Scientist: An exposed tyrosine stands out on the beta sheet of our target, the bacterial large ribosomal subunit protein uL18. A 70-residue minibinder lies across that sheet, with its second and third helices forming the interface.

The target sequence is: MNDKKQSRLRRARKARSSMRRKGVSRLCVFRTPRHIYAQIIQPTEAGDRVVASASTLDESLRGQGATGNAQAAERVGTLLAERGKQAGVTQVAFDRSGFKYHGRVKALADAARAGGLEF

The starting binder is: DREADRMIRELRRLVAEAPEAEKEFFRTNLRLAKAIAREVRRDPGLRATLRRFYRSVRRSLRTTIREARQ

A model of the two together, with the target as the first chain:
Amino acid sequence: MNDKKQSRLRRARKARSSMRRKGVSRLCVFRTPRHIYAQIIQPTEAGDRVVASASTLDESLRGQGATGNAQAAERVGTLLAERGKQAGVTQVAFDRSGFKYHGRVKALADAARAGGLEF
Amino acid sequence: DREADRMIRELRRLVAEAPEAEKEFFRTNLRLAKAIAREVRRDPGLRATLRRFYRSVRRSLRTTIREARQ
């Protein structure tokens, strides 16, 4: 647990710093055993701003089954893409926040890409 | 969990300072932070995840408040 946490934190810091230097919006993913959460963060001169978010706790996704599986992650990714486009963002850099790119994280990313986000 | 409680209190304080047009968006993010904080009670290893989420929302709130003052 602690070793995996430390490795995840180190990977997240490195990836996040690189994305900020490019000045591009970020799609950040956070997951727990029960839920997955995602944000689109847009850099501005005043600082970073969350312009869209989605999670398995959203009312539009509630009651659609289990929240800790790949299908739920797909639904979150689709919803985030819709909200991101409504906020005027289509190009993002994927920030997996140190989580490995497979399972629910990959499912969310694939659905977001299918929904029209470019990364 | 004192750290999780402190993070939630700070977000609540910042949401109160946010422009009215932005408050509901940030209240949704506050609810998400609370949900993650609840999971930390079951798995303290998730505190780092909560902290990253909290910092992201806090940064956005501070940016939004700063922009509203201009």

Colleague: Every structure and outcome here is computed, not measured, with effects judged by comparing predicted interfaces.

Scientist: How would you characterise the impact of the binder edit E39K on the bound state?

Colleague: It is predicted to be strongly destabilised. E39, on helix 2, hydrogen-bonds to target T32 and Y37 and rests against target R34. The mutant has no reliable pose, but lysine plausibly forfeits those bonds and brings positive charge up to an arginine.

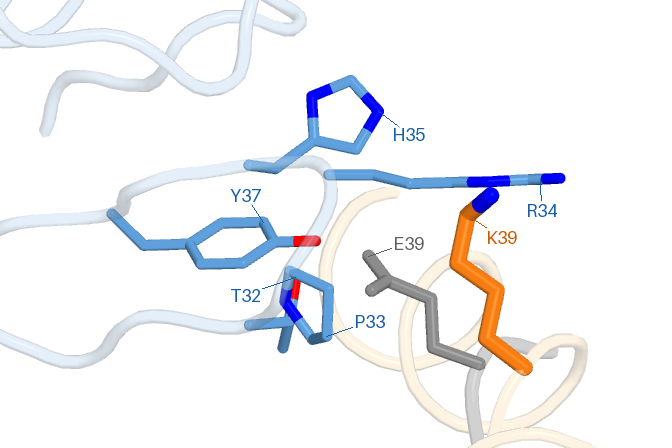
E39K overlaid on the earlier pose near target T32, R34 and Y37, with the old side chain gray, the new one orange and target residues blue. In every panel, a dashed line is a polar contact in that particular model; the text follows the consensus of the predictions, so the two can differ.

Scientist: Might the I36Y mutant be expected to bind more poorly?

Colleague: Yes, poorer binding is expected. I36, on helix 2, lies against target Y37. The mutant cannot be placed with confidence; perhaps a second ring is too bulky there.

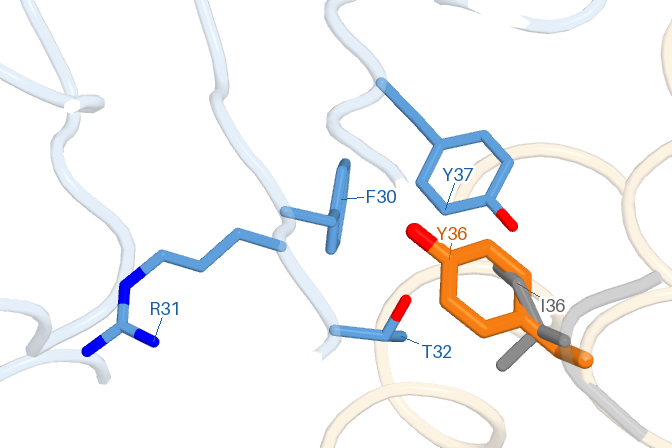
I36Y overlaid on the earlier pose near target F30, T32 and Y37.

Scientist: What is the expected outcome of F25T relative to the running best?

Colleague: Binding is likely impaired. F25, on helix 2, covers target V50, V51 and A52. Threonine offers that strand less nonpolar surface, though the uncertain pose leaves the cause open.

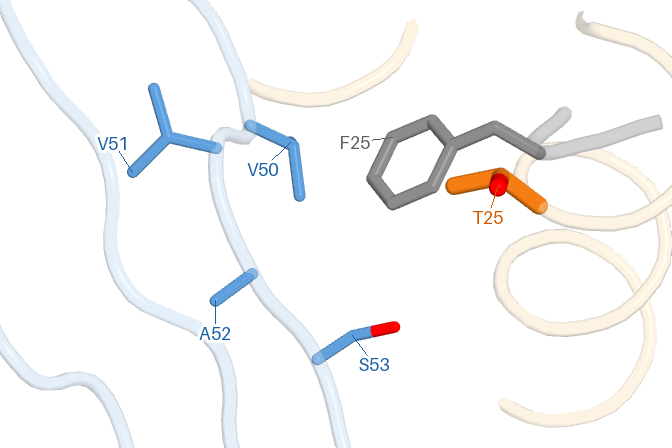
F25T beside target V50, V51 and A52.

Scientist: Would I36E compromise the binder's hold?

Colleague: Yes, severely, by prediction. No dependable pose emerges, but a carboxylate is presumably a poor substitute for isoleucine against target Y37. Together with I36Y, this suggests a preference for a compact, nonpolar side chain.

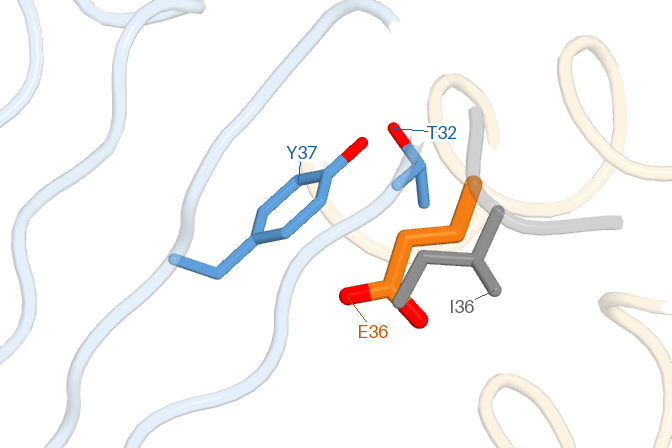
I36E beside target T32 and Y37.

Scientist: Is F25K a favourable change for binding?

Colleague: It is predicted to be about neutral, so we keep phenylalanine. Lysine only grazes target V50, and binder L46, F53 and S60 lose contact with target T32, Q39 and R49, respectively. The contacts don't explain why this is tolerated when threonine is not.

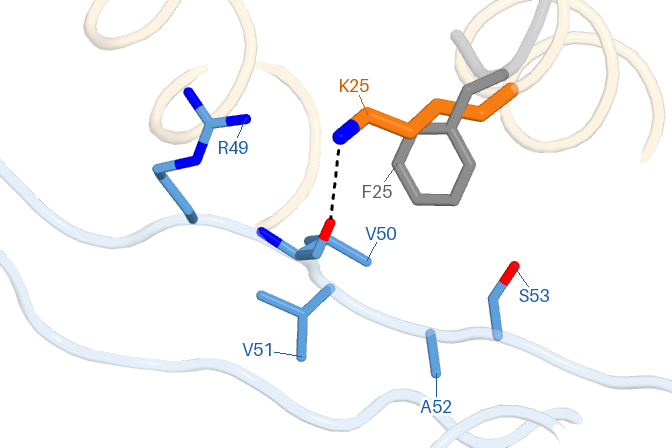
F25K beside target R49, V50, V51 and A52.

Scientist: I need a binder at least as good as the running best. Does E39Y clear that bar?

Colleague: No, it is predicted to fall short, and its placement is uncertain. Tyrosine can hydrogen-bond, but it is bulky and uncharged, so it probably cannot reproduce glutamate's fit among target T32, R34 and Y37.

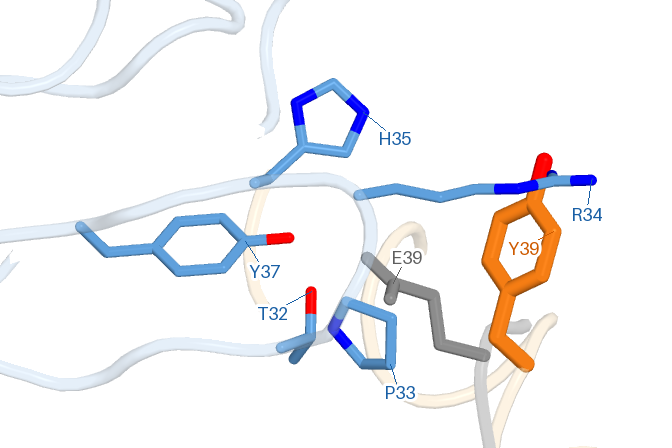
E39Y overlaid on the earlier pose near target T32, R34 and Y37.

Scientist: What does S60V do to the bound state?

Colleague: It destabilises the modelled complex. S60, on helix 3, nestles against target R49 and V50 and hydrogen-bonds to the V50 backbone. The mutant's pose is unresolved, but valine has no hydroxyl for that bond, and its branch may crowd the strand.

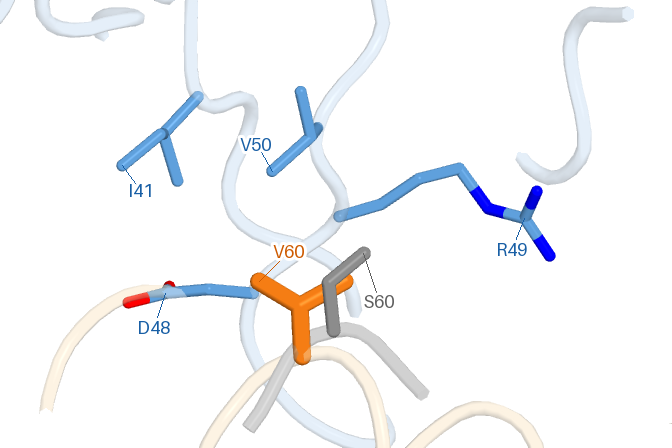
S60V beside target D48, R49 and V50.

Scientist: Should we expect weaker binding from E22F?

Colleague: Yes, weaker binding is expected. E22, on helix 2, forms a salt bridge with target R49. Phenylalanine yields no convincing pose; an uncharged ring may be ill suited to this polar spot.

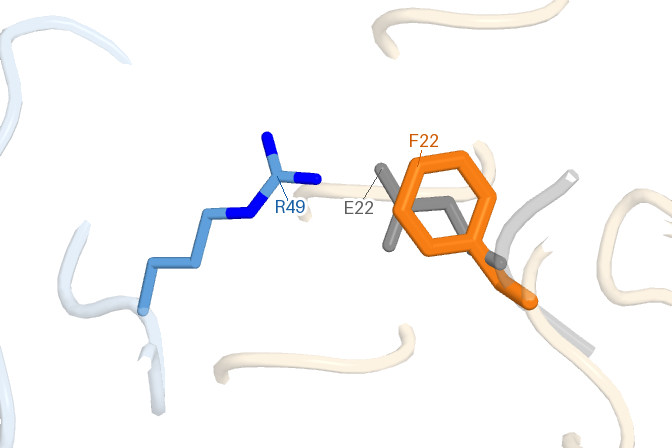
E22F beside target R49.

Scientist: And how does E22Y compare with the running best?

Colleague: Binding is likely impaired here too, again without a trustworthy pose. Adding a hydroxyl to the ring apparently does not make up for the lost charge or the extra bulk near target R49.

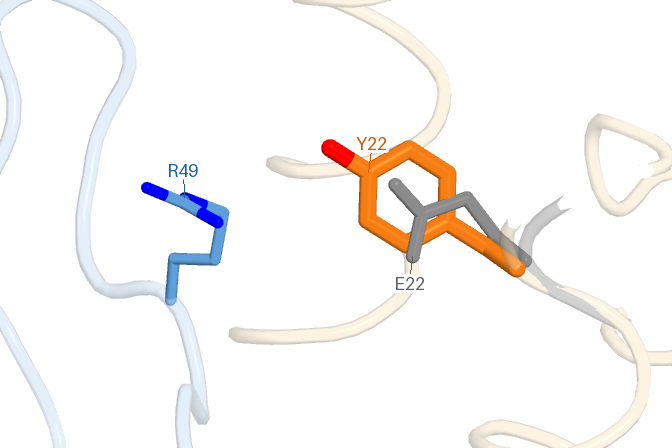
E22Y beside target R49.

Scientist: Would E22D loosen the binder's hold?

Colleague: Unlikely; the predicted hold tightens, and this becomes the running best. Yet D22 makes no lasting target contact, so the salt bridge to target R49 goes, as does binder E67's hydrogen bond to target T44. The contacts don't explain the gain. That bridge appears dispensable, so the aromatics may have suffered from their size or lack of charge instead.

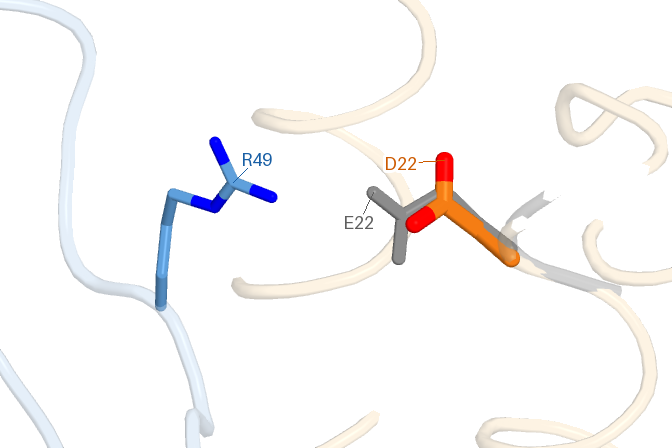
E22D beside target R49.

Scientist: With D22 in place, is T63F favourable?

Colleague: No, it is predicted to be very unfavourable. T63, on helix 3, fits against target A46, G47 and R49 and hydrogen-bonds to the backbone of target D48. The mutant finds no clear pose. Phenylalanine cannot make that bond and is probably too large to sit so near the backbone.

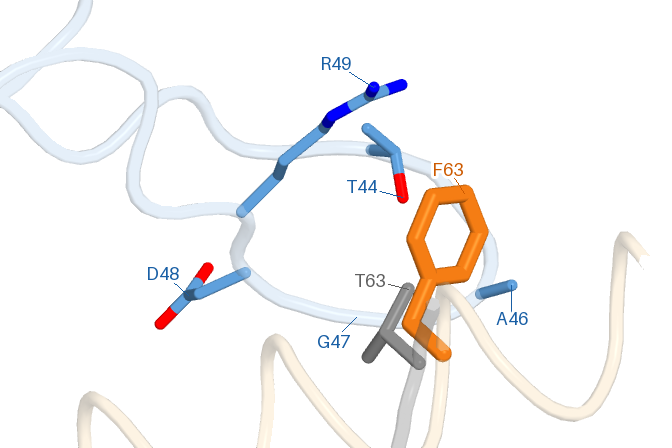
T63F beside target A46, G47, D48 and R49.

Scientist: Does N29L at least match the running best?

Colleague: Yes, it far surpasses it in the predictions, and we carry it forward. N29, on helix 2, only brushes target Q39 and S53, whereas leucine settles against target V50. Pairing nonpolar side chains plausibly drives the gain.

Other contacts shift too. Binder E39 gains contact with target R34 but loses its hydrogen bond to target Y37. Binder F25 and F53 leave target A52 and Q39, respectively, and binder R59 nears the like-charged target R26.

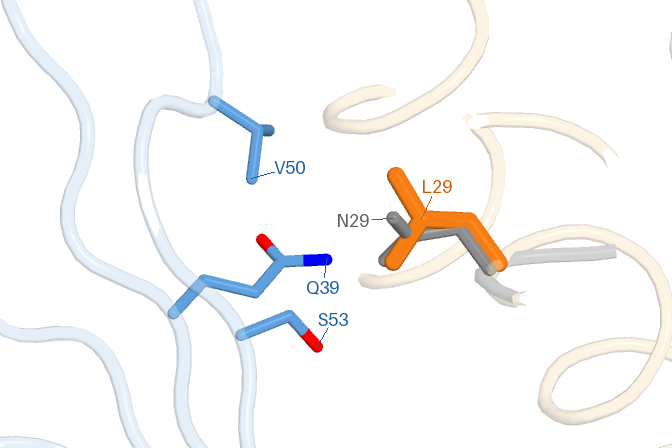
N29L beside target Q39, V50 and S53.

Scientist: On that background, how does E39D affect the bound state?

Colleague: The computed complex is strongly destabilised. Aspartate forms a salt bridge with target R34, and binder R59 moves away from target R26, but glutamate's hydrogen bond and packing with target T32 disappear. Charge alone seems insufficient: this position probably needs glutamate's reach as well.

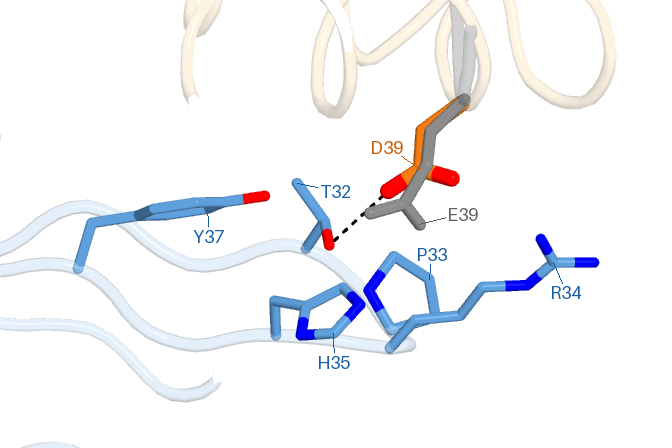
E39D beside target T32, R34 and Y37.

Scientist: Might T63H bind more poorly?

Colleague: Yes, much poorer binding is expected. In the running best, T63 hydrogen-bonds to the backbones of target A46 and D48. Histidine is polar, yet like phenylalanine it gives no credible pose, which suggests this tight turn has little room for a ring.

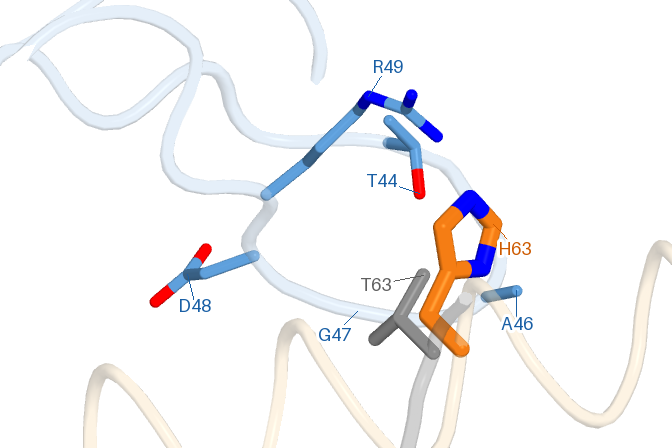
T63H beside target A46, G47, D48 and R49.

Scientist: What is the expected outcome for F25L?

Colleague: Binding is likely far weaker than for the running best, with the pose in doubt. F25 now rests on target V50 alone, and leucine would seem a mild replacement. Since lysine was tolerated in the starting design, no simple rule about hydrophobicity accounts for this position.

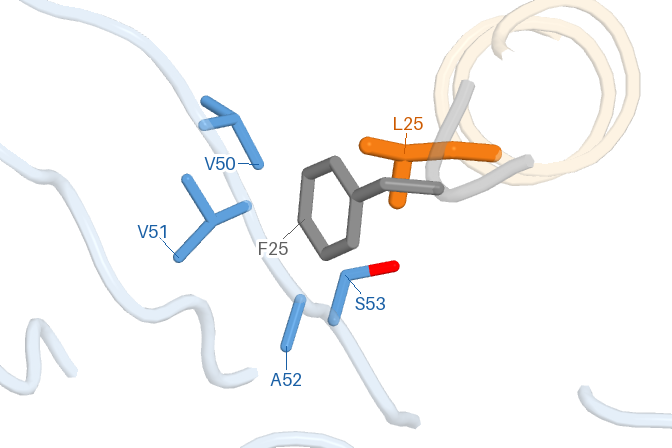
F25L beside target V50, V51 and A52.

Scientist: Would L46M compromise the hold?

Colleague: Yes, the predicted hold weakens greatly. L46, on helix 3, sits against target T32 and P33; methionine keeps only T32, and the binder shifts. Binder E39 loses target T32, including the hydrogen bond, and R34, touching target H35 instead, while binder F25 picks up target V51. Leucine's branched shape may be what keeps this end seated.

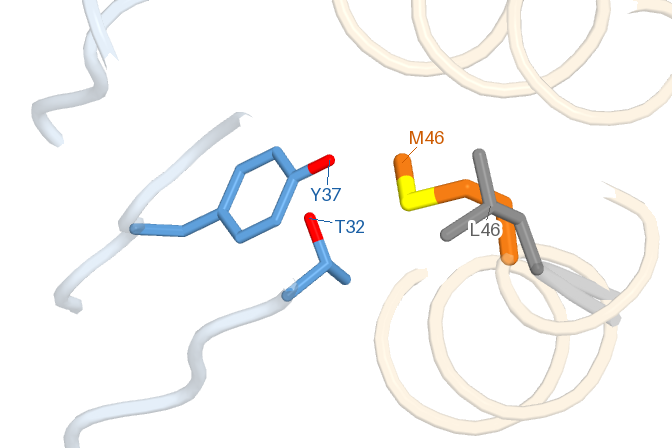
L46M near target T32 and Y37, with the old binder overlaid on the new pose.

Scientist: Is L32Q favourable for binding?

Colleague: Yes, it is predicted to be favourable, and it joins the running best. L32, on helix 2, lies against target Y37 and L57. Glutamine keeps those contacts and adds a hydrogen bond to target S55, probably the source of the gain. Meanwhile binder F25 regains target A52, and binder T63 loses its bond to the target A46 backbone.

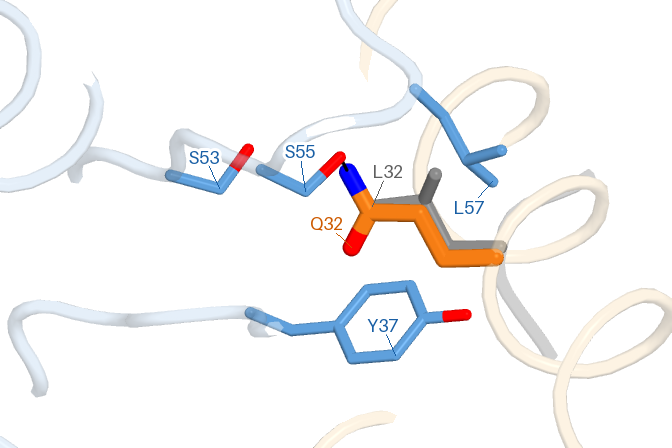
L32Q beside target Y37, S55 and L57.

Scientist: Is E67D at least as good as the running best?

Colleague: Yes, it roughly matches it in the predictions, but without a gain we keep glutamate. E67, on helix 3, touches target A46 and forms a salt bridge with target R49. Aspartate retains just the bridge, suggesting that the A46 contact matters little.

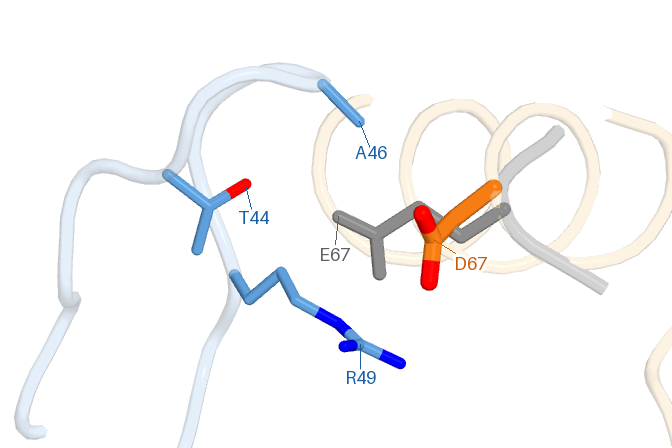
E67D beside target T44, A46 and R49.

Scientist: Which design is best overall?

Colleague: The one combining E22D, N29L and L32Q, which has a confidently modelled interface and is predicted to bind far better than the start.

Its sequence is: DREADRMIRELRRLVAEAPEADKEFFRTLLRQAKAIAREVRRDPGLRATLRRFYRSVRRSLRTTIREARQ

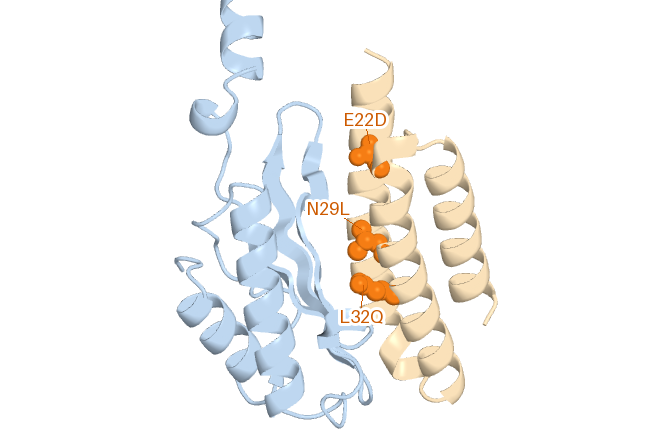
The final complex, with the target pale blue, the binder pale orange and side chains that differ from the start as orange spheres.

Scientist: So what does this target want from a binder?

Colleague: On helix 2, the predictions favour leucine at 29 against target V50, isoleucine at 36 against target Y37, and glutamine at 32, which both packs and hydrogen-bonds to target S55. Position 39 calls for glutamate, long enough to reach target T32 beside R34. Aspartate does best at 22, and phenylalanine is worth keeping at 25, though neither preference is well explained.

On helix 3, they favour leucine at 46 against target T32 and P33, and small hydroxyl side chains at 60 and 63 that bond to the target backbone. Either acid serves at 67, facing target R49.

They argue against aromatic rings at 22, 36, 39 and 63, an acid at 36, lysine or aspartate at 39, and valine at 60. Even swaps that look conservative, such as F25L and L46M, carry a large predicted cost.